The binder covers a mostly helical surface on a putative HTH-type transcriptional regulator from Actinomycetes, where a nonpolar patch of proline, leucine and methionine is bordered by histidine, arginine and lysine.

Target sequence: MAEEQAPEPTGDKLLKVLTALGNPHRMRIVAALTVRRNYVSALAREIGMGRPLLHMHLKLLEGAGLVVGSLEVADDGKTVKYFEMAPFRYELTPEAIHEAVRTLTDTREGRAKADGAKDTTDAADATDTTDTTKEESK

Starting minibinder, 72 residues: SEALIEMLKKILKEMKEEGWEPDKEELREIFDLMREYLRINFGMSEESFEKIMSDEEFEEFIDEYFEEYEEQ

Here is the predicted structure of the unmutated complex.
Amino acid sequence: MAEEQAPEPTGDKLLKVLTALGNPHRMRIVAALTVRRNYVSALAREIGMGRPLLHMHLKLLEGAGLVVGSLEVADDGKTVKYFEMAPFRYELTPEAIHEAVRTLTDTREGRAKADGAKDTTDAADATDTTDTTKEESK
Amino acid sequence: SEALIEMLKKILKEMKEEGWEPDKEELREIFDLMREYLRINFGMSEESFEKIMSDEEFEEFIDEYFEEYEEQ
């Protein structure tokens, strides 16, 4: 357990990450912070965005766990707030999405697990398809 | 609309405490980001947004927020 691959995200976590990254401004912010950590005023100048708007974008990214803000003490004793990339790695494949959907929160969460039904799709009747015509013809 | 206005006021208060005050255009963009955030994270439809706060109501909020500057 000392070293592991990034844990598989829940469906809700993956969705939040994808929505946070699904914006051109936030992609540029991530790109800039990937090069170096920075404080808000400098980042705003680099991106060409007003600080209030950048602040809102950073809150969205931080809420998704993609950036981390920290307070650090400068050499003159003043506190400076920096932002940096949080480490993350997501493999976007159809298989990853298929797994993520299993943990998206919805009304089905309380029902599907309680009944112990294995087949979560109506394809359970499709298993009838395999034993098909002979069994149910009657 | 009261819950959305309060959320907006909290965001503006945090920005003001850090010395960052948006202009009118920035405030409009922040409002759009709040709409996007609520739509994506809570599934709020565009119709639900309009019932909570129409564009007209939001423009009135902007005007009142900047009234001491005469909305210039």

The binder's first helix sets Ile11 against target Met56 and Met15 against target Pro52, while Trp20, in the following loop, lies among the target's Val40, Arg51, Pro52 and His55. Its second helix runs across target Leu53, Met56, His57, Leu60 and Thr19 and forms a salt bridge with target Arg26. Each mutant is made from the current lead, initially this starting design, and compared with it. However believable they seem, all structures and binding effects here are computed, not measured.

Q: What happens with histidine in place of Glu26, in the binder's second helix?

A: The mutant underperforms in silico. Glu26 only grazes target Gly50, Pro52 and Leu53, yet with histidine no reliable pose emerges. Such light contacts explain little, though a negative charge may suit the neighbourhood of target Arg51.

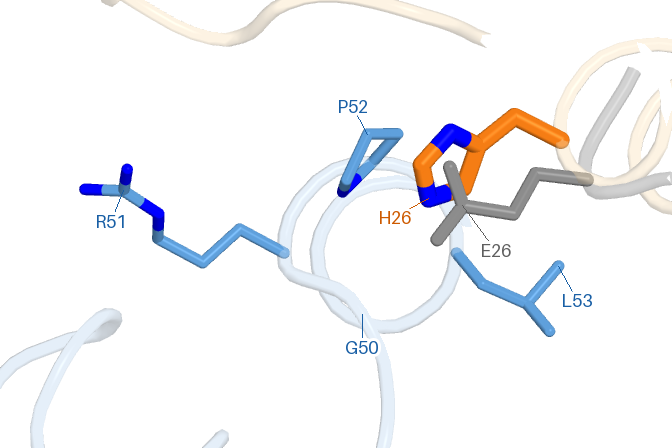
Histidine (orange) in place of binder Glu26 (gray) is overlaid on the earlier pose, with target Gly50, Arg51, Pro52 and Leu53 in blue. The close-ups each come from a single predicted structure, whose polar contacts are dashed; a bond that most other predictions lack is treated as absent in the text.

Q: What about lysine in place of Glu36, further along that helix?

A: This is predicted to diminish binding. Glu36 supplies the salt bridge to target Arg26, and the mutant cannot be placed with confidence. Reversing the charge probably turns an attraction into a repulsion.

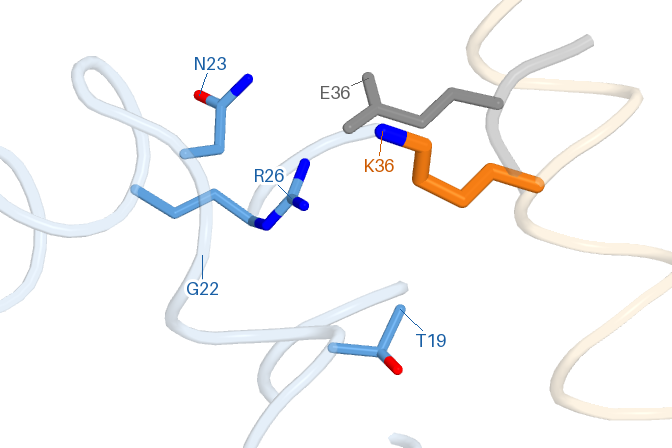
Lysine in place of binder Glu36 appears with target Thr19, Gly22, Asn23 and Arg26.

Q: How does the binder fare with isoleucine in place of Glu14 and alanine in place of Glu18?

A: It underperforms in silico. Both first-helix glutamates brush target His55, and Glu14 also skims target Lys59. Without them the pose is uncertain, perhaps because two acids disappear beside a basic surface, but neither replacement can be singled out.

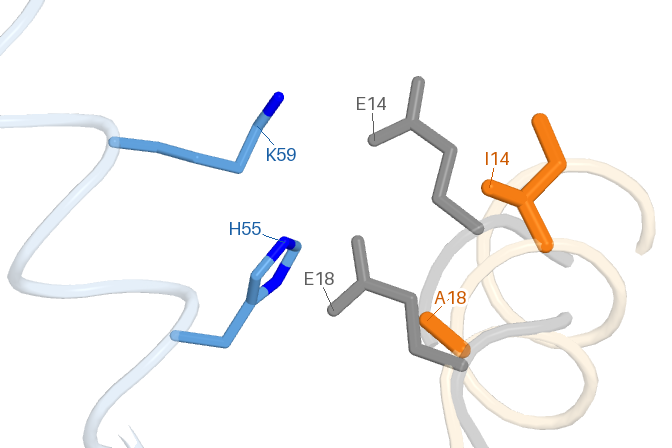
Isoleucine and alanine in place of binder Glu14 and Glu18 are overlaid near target His55 and Lys59.

Q: What comes of glutamate in place of Ile11 together with tyrosine in place of Trp20?

A: The pair is predicted to boost binding and becomes the current lead. Where Ile11 touched only target Met56, Glu11 keeps that contact and also lies against target His55 and Lys59, hydrogen-bonding to the first and forming a salt bridge with the second. Glutamate plausibly suits this boundary because it has a short nonpolar stem and a charged tip. Tyr20 retains target Arg51 and Pro52 from tryptophan's wider footprint. Elsewhere, binder Ile30 gains contact with target Met56, and binder Leu33 with target Leu60. This mutant alone cannot divide the credit.

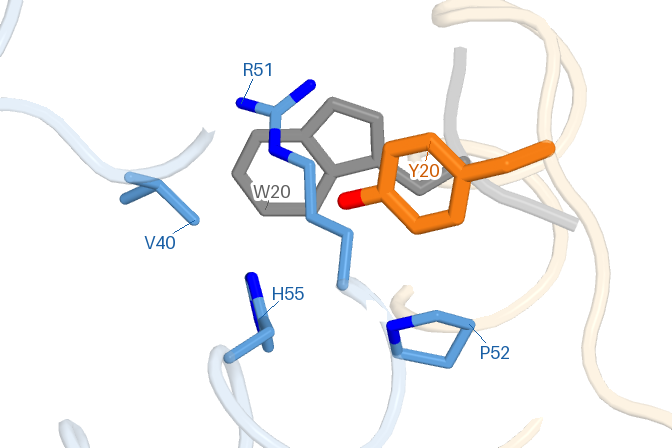
Tyrosine in place of binder Trp20 is shown with target Val40, Arg51, Pro52 and His55.

Q: What does asparagine in place of Glu18 do?

A: It underperforms the current lead in silico. Binder Glu18 sits just within reach of target Arg51, and the shorter, neutral amide leaves the complex poorly defined. The acid may offer an attraction that needs no close contact.

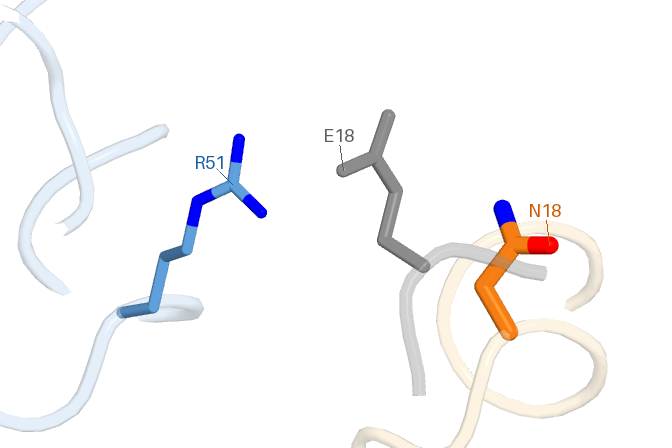
Asparagine in place of binder Glu18 is overlaid on the earlier pose beside target Arg51.

Q: And valine in place of Pro22, combined with methionine in place of Arg39?

A: Together they are predicted to diminish binding sharply. The binder's loop residue Pro22 rests on target Pro52, while Arg39, in the second helix, hardly reaches target Thr19. No dependable pose remains. Losing proline's rigidity could unsettle the loop, although the methionine may also be responsible.

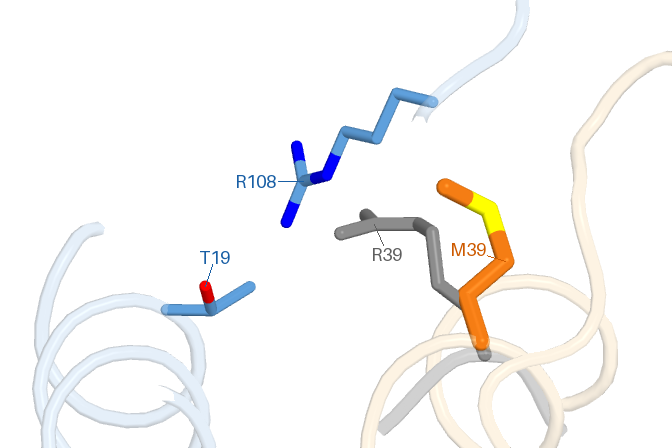
Methionine in place of binder Arg39 is overlaid near target Thr19 and Arg108.

Q: How does tyrosine in place of Glu11 compare?

A: In silico, it underperforms. Binder Glu11 engages target His55, Met56 and Lys59, whereas the tyrosine mutant has no convincing placement. A bulky, neutral ring cannot reproduce the salt bridge, which is a likely reason.

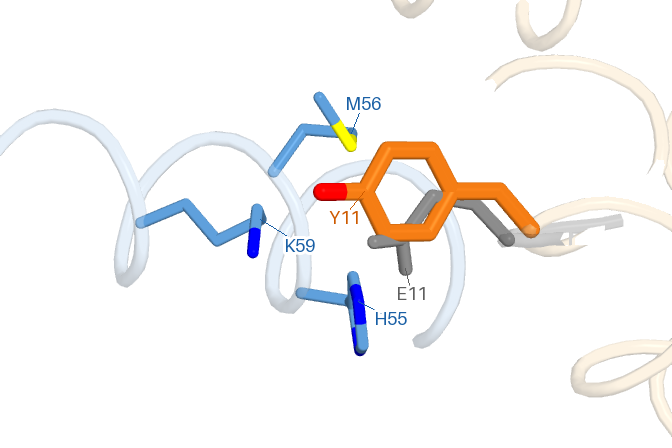
Tyrosine in place of binder Glu11 is overlaid beside target His55, Met56 and Lys59.

Q: What is the effect of phenylalanine in place of Asn41, in the binder's second helix?

A: The mutant outperforms in silico and takes over as the current lead. Asn41 met only target Gly63, but the phenyl ring spreads across target Lys16, Leu60, Gly63 and Ala64. Small glycine and alanine residues probably leave room for a ring, with leucine and the lysine's carbon chain as nonpolar walls. That appears to outweigh binder Leu33 losing contact with target Leu60.

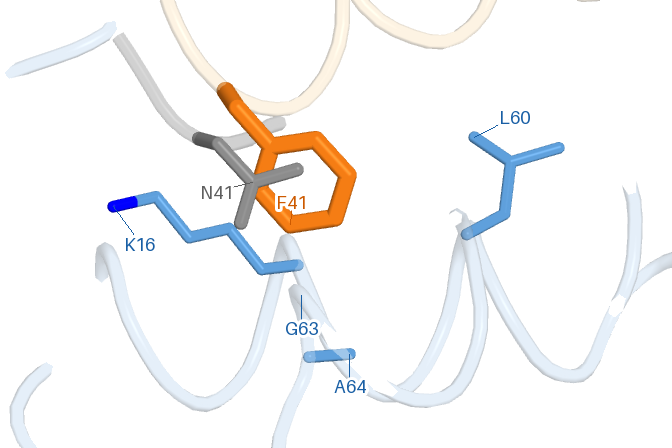
Phenylalanine in place of binder Asn41 is shown with target Lys16, Leu60, Gly63 and Ala64.

Q: What about arginine in place of Phe31, in the same helix?

A: This replacement is predicted to boost binding and is carried forward. Neither side chain holds a lasting contact with the target, so direct interactions do not explain it. Binder Glu26 now settles against target Leu53, which suggests an indirect effect on how the helix sits.

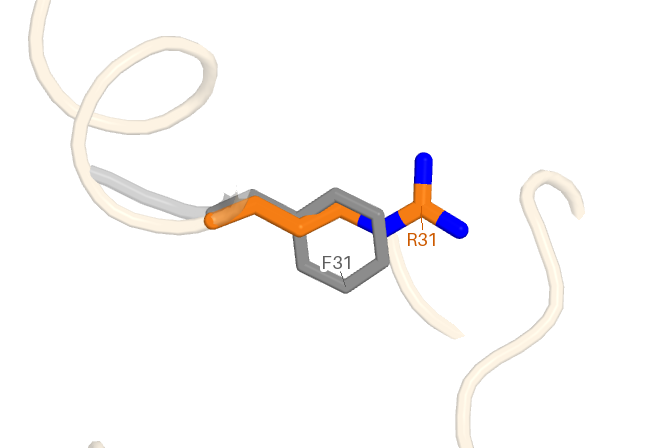
Arginine in place of binder Phe31 is shown with no target residue near enough to draw.

Q: What happens with tryptophan in place of Tyr20, restoring the starting residue?

A: The mutant underperforms by a wide margin in silico. In the current lead, Tyr20 contacts target Val40, Arg51 and Pro52 and hydrogen-bonds to target His55. Tryptophan reaches only target Gly50 and Pro52, and the binder shifts. Its Leu33 gains target Leu53, but its Glu11 and Met15 leave target Met56 and its Pro22 leaves target Pro52. This single replacement shows a preference for tyrosine in the present background, plausibly for its smaller ring and its hydroxyl.

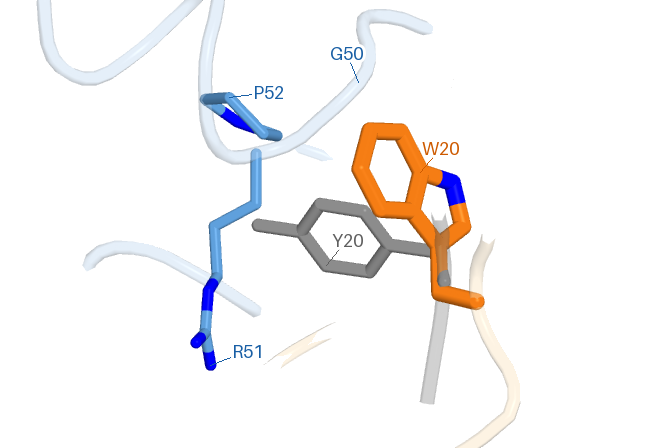
Tryptophan in place of binder Tyr20 appears in the new pose with target Gly50, Arg51 and Pro52.

Q: How does threonine in place of Ser45 fare?

A: Predicted binding is essentially unchanged, and serine stays. This binder loop residue just skims target Gly110, and threonine has no persistent contact, so little seems to be at stake.

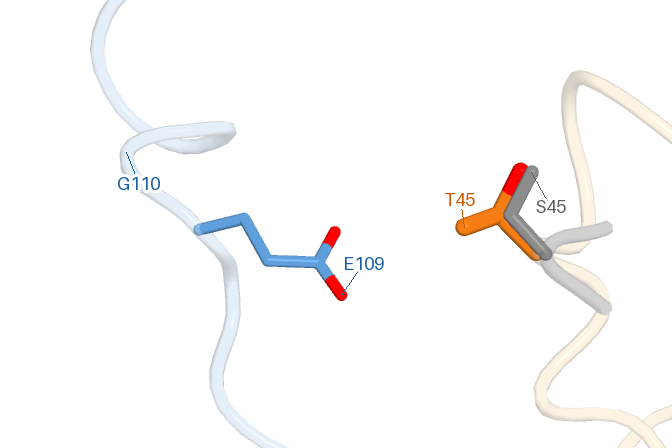
Threonine in place of binder Ser45 is shown near target Glu109 and Gly110.

Q: What follows from leucine in place of Gly19 plus glutamine in place of Glu47?

A: The combination is predicted to diminish binding greatly. Binder Gly19 lightly touches target Arg51, Glu47 in the third helix has no stable target partner, and the mutant's pose is unresolved. The contacts do not account for so large an effect. Glycine may permit a loop shape that leucine resists, but the two replacements are not tested apart.

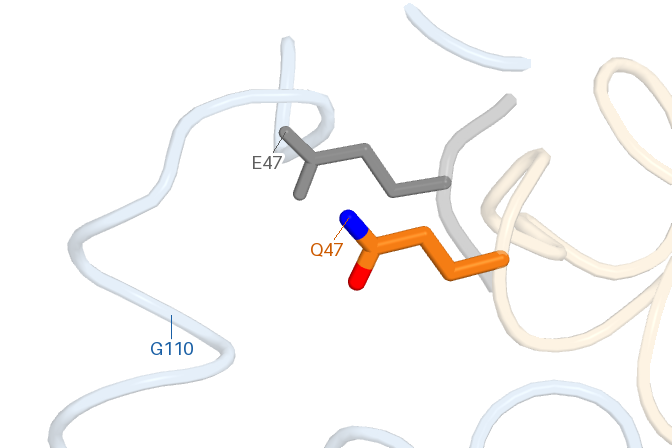
Glutamine in place of binder Glu47 is shown with target Gly110.

Q: What does phenylalanine in place of Met15 do in the binder's first helix?

A: It underperforms in silico. Methionine lies over target Pro52, His55 and Met56, and the ring trades Met56 for Arg51. Binder Glu18 gains a salt bridge to target Arg51, and binder Leu33 reaches target Leu53. However, binder Glu11 and Tyr20 both lose their hydrogen bonds to target His55, and Glu11 comes off target Met56. Flexible methionine seems to fill this space without disturbing its neighbours.

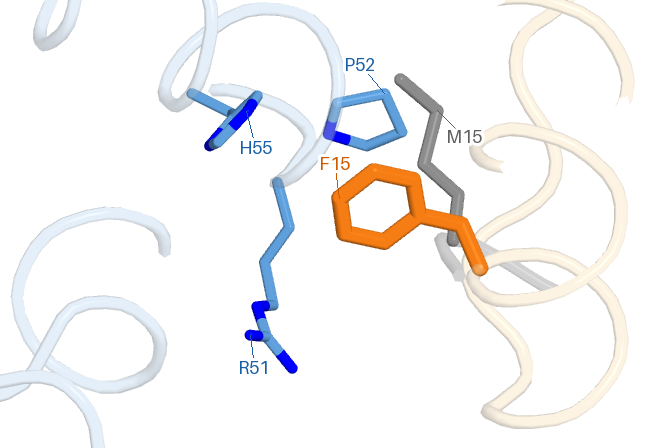
Phenylalanine in place of binder Met15 appears in the new pose with target Arg51, Pro52 and His55.

Q: And phenylalanine in place of Met7, earlier in that helix?

A: This is predicted to diminish binding substantially. Met7 has no regular contact with the target, while phenylalanine reaches target Met56 and the binder moves. The added contact may come at the expense of the overall fit.

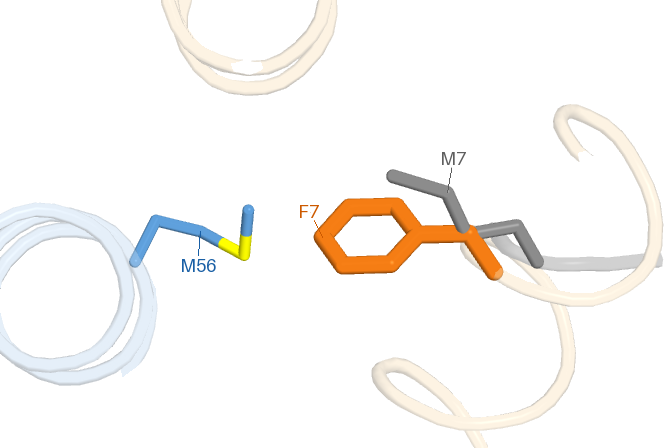
Phenylalanine in place of binder Met7 appears in the new pose beside target Met56.

Q: What if phenylalanine in place of Met15 is paired with tryptophan in place of Tyr20?

A: The double mutant heavily underperforms in silico. Both binder positions lose target His55: Phe15 keeps only target Pro52, which Trp20 scarcely reaches. In the altered pose, binder Glu11 loses its hydrogen bond to target His55 and its packing against target Met56 and Lys59. New contacts from binder Leu33 to target Leu53 and binder Glu36 to target Leu60 apparently cannot compensate, and neither ring rescues the other.

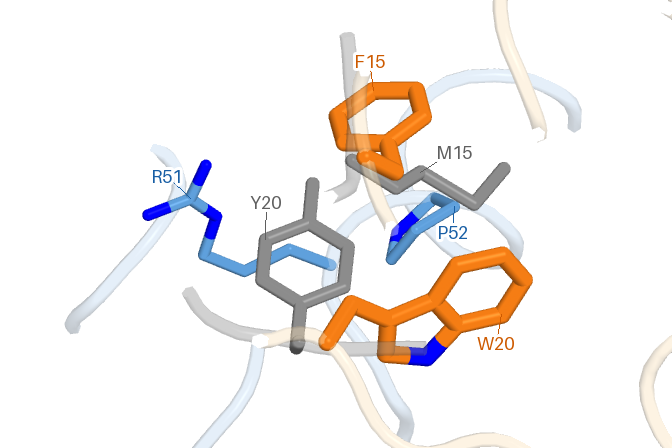
Phenylalanine and tryptophan in place of binder Met15 and Tyr20 appear in the new pose with target Arg51 and Pro52.

Q: How does isoleucine in place of Glu18 compare?

A: It is predicted to diminish binding markedly. Binder Glu18 has only glancing contact with target Arg51 and Lys81, and isoleucine has none that lasts. Every mutant lacking this acid has underperformed, consistent with a longer-range attraction to those basic residues.

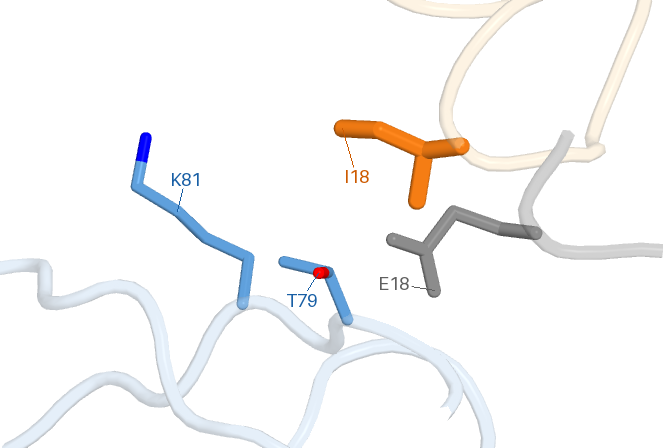
Isoleucine in place of binder Glu18 is shown with target Thr79 and Lys81.

Q: What about glutamine in place of Glu14?

A: The mutant comes out about level in silico and is not adopted. Both side chains lean on target His55, suggesting that shape matters more than charge at this binder position.

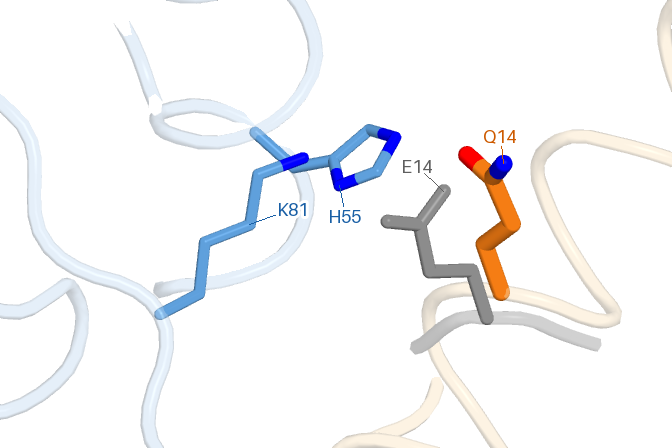
Glutamine in place of binder Glu14 is shown with target His55 and Lys81.

Q: What comes of lysine in place of both Arg39 and Asp55 in the binder?

A: This mutant outperforms in silico and becomes the current lead. Arg39 merely brushed target Thr19, and Lys39 makes no sustained contact. Position 55, in the binder's fourth helix, has none before or after. The contacts offer no explanation, and neither replacement can claim the gain alone.

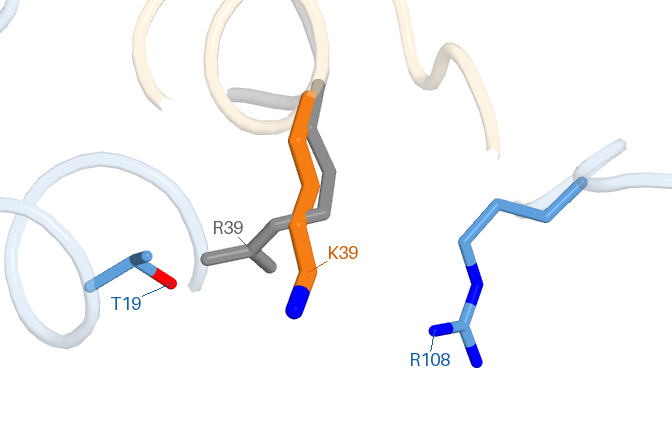
Lysine in place of binder Arg39 is shown with target Thr19 and Arg108.

Q: How does the binder fare with leucine in place of Glu11 and tyrosine in place of Phe41?

A: It underperforms severely in silico. Glu11 had linked target His55, Met56 and Lys59, and Phe41 had covered target Lys16, Leu60, Gly63 and Ala64. The mutant yields no trustworthy pose. Leucine cannot make glutamate's polar bonds, and tyrosine may push a hydroxyl into a nonpolar site, so either or both could be responsible.

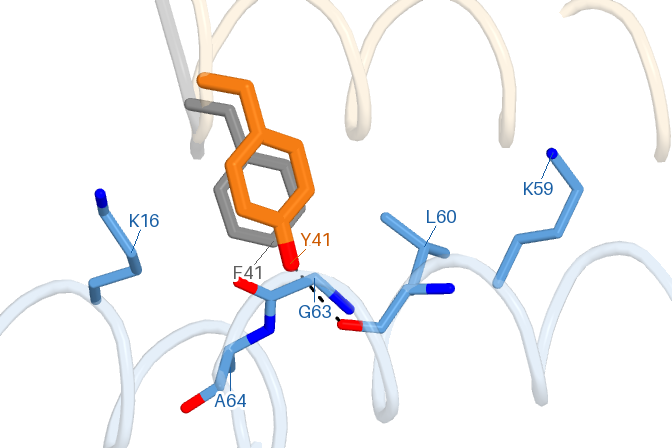
Tyrosine in place of binder Phe41 is shown with target Lys16, Lys59, Leu60, Gly63 and Ala64.

Q: Which design is best overall?

A: It is the one carrying Glu11, Tyr20, Arg31, Lys39, Phe41 and Lys55. It far outperforms the starting design in silico, and its interface is predicted with confidence.

Final sequence: SEALIEMLKKELKEMKEEGYEPDKEELREIRDLMREYLKIFFGMSEESFEKIMSKEEFEEFIDEYFEEYEEQ

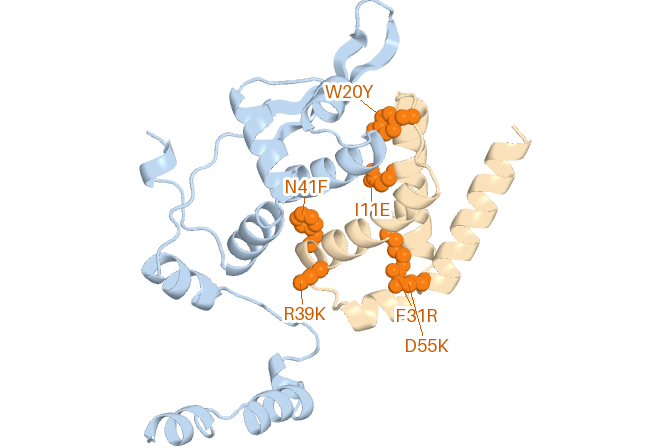
The whole final complex shows the target in pale blue and the binder in pale orange, with side chains that differ from the start as orange spheres.

Q: What does this target want from a binder?

A: The predictions favor a nonpolar centre with well-placed polar partners around it. On one side, binder Glu11 and Tyr20 both hydrogen-bond to target His55, Glu11 pairs with target Lys59, and flexible Met15 covers target Pro52 and Met56. Binder Pro22, Glu26 and Glu29 enclose target Pro52 and Leu53. Along the second helix, Ile30, Leu33 and Tyr37 provide hydrophobic cover for target Met56, His57 and Leu60, and Ile40 meets target Lys16 and Thr19. An acid at binder position 36 complements target Arg26, while a phenyl ring at 41 suits the space over target Gly63 and Ala64.

The predictions also favor keeping glutamate at binder positions 18 and 26, even where its contacts look slight, whereas position 14 accepts glutamine and 45 accepts threonine. They disfavor extra aromatic bulk at 7, 15 and 20, tyrosine at 11, and lysine at 36. Keeping the binder's Gly19 and Pro22 is prudent, though that evidence comes only from paired replacements. Arg31 and the Lys39 and Lys55 pair are favored too, so binder positions without a steady hold on the target also deserve attention.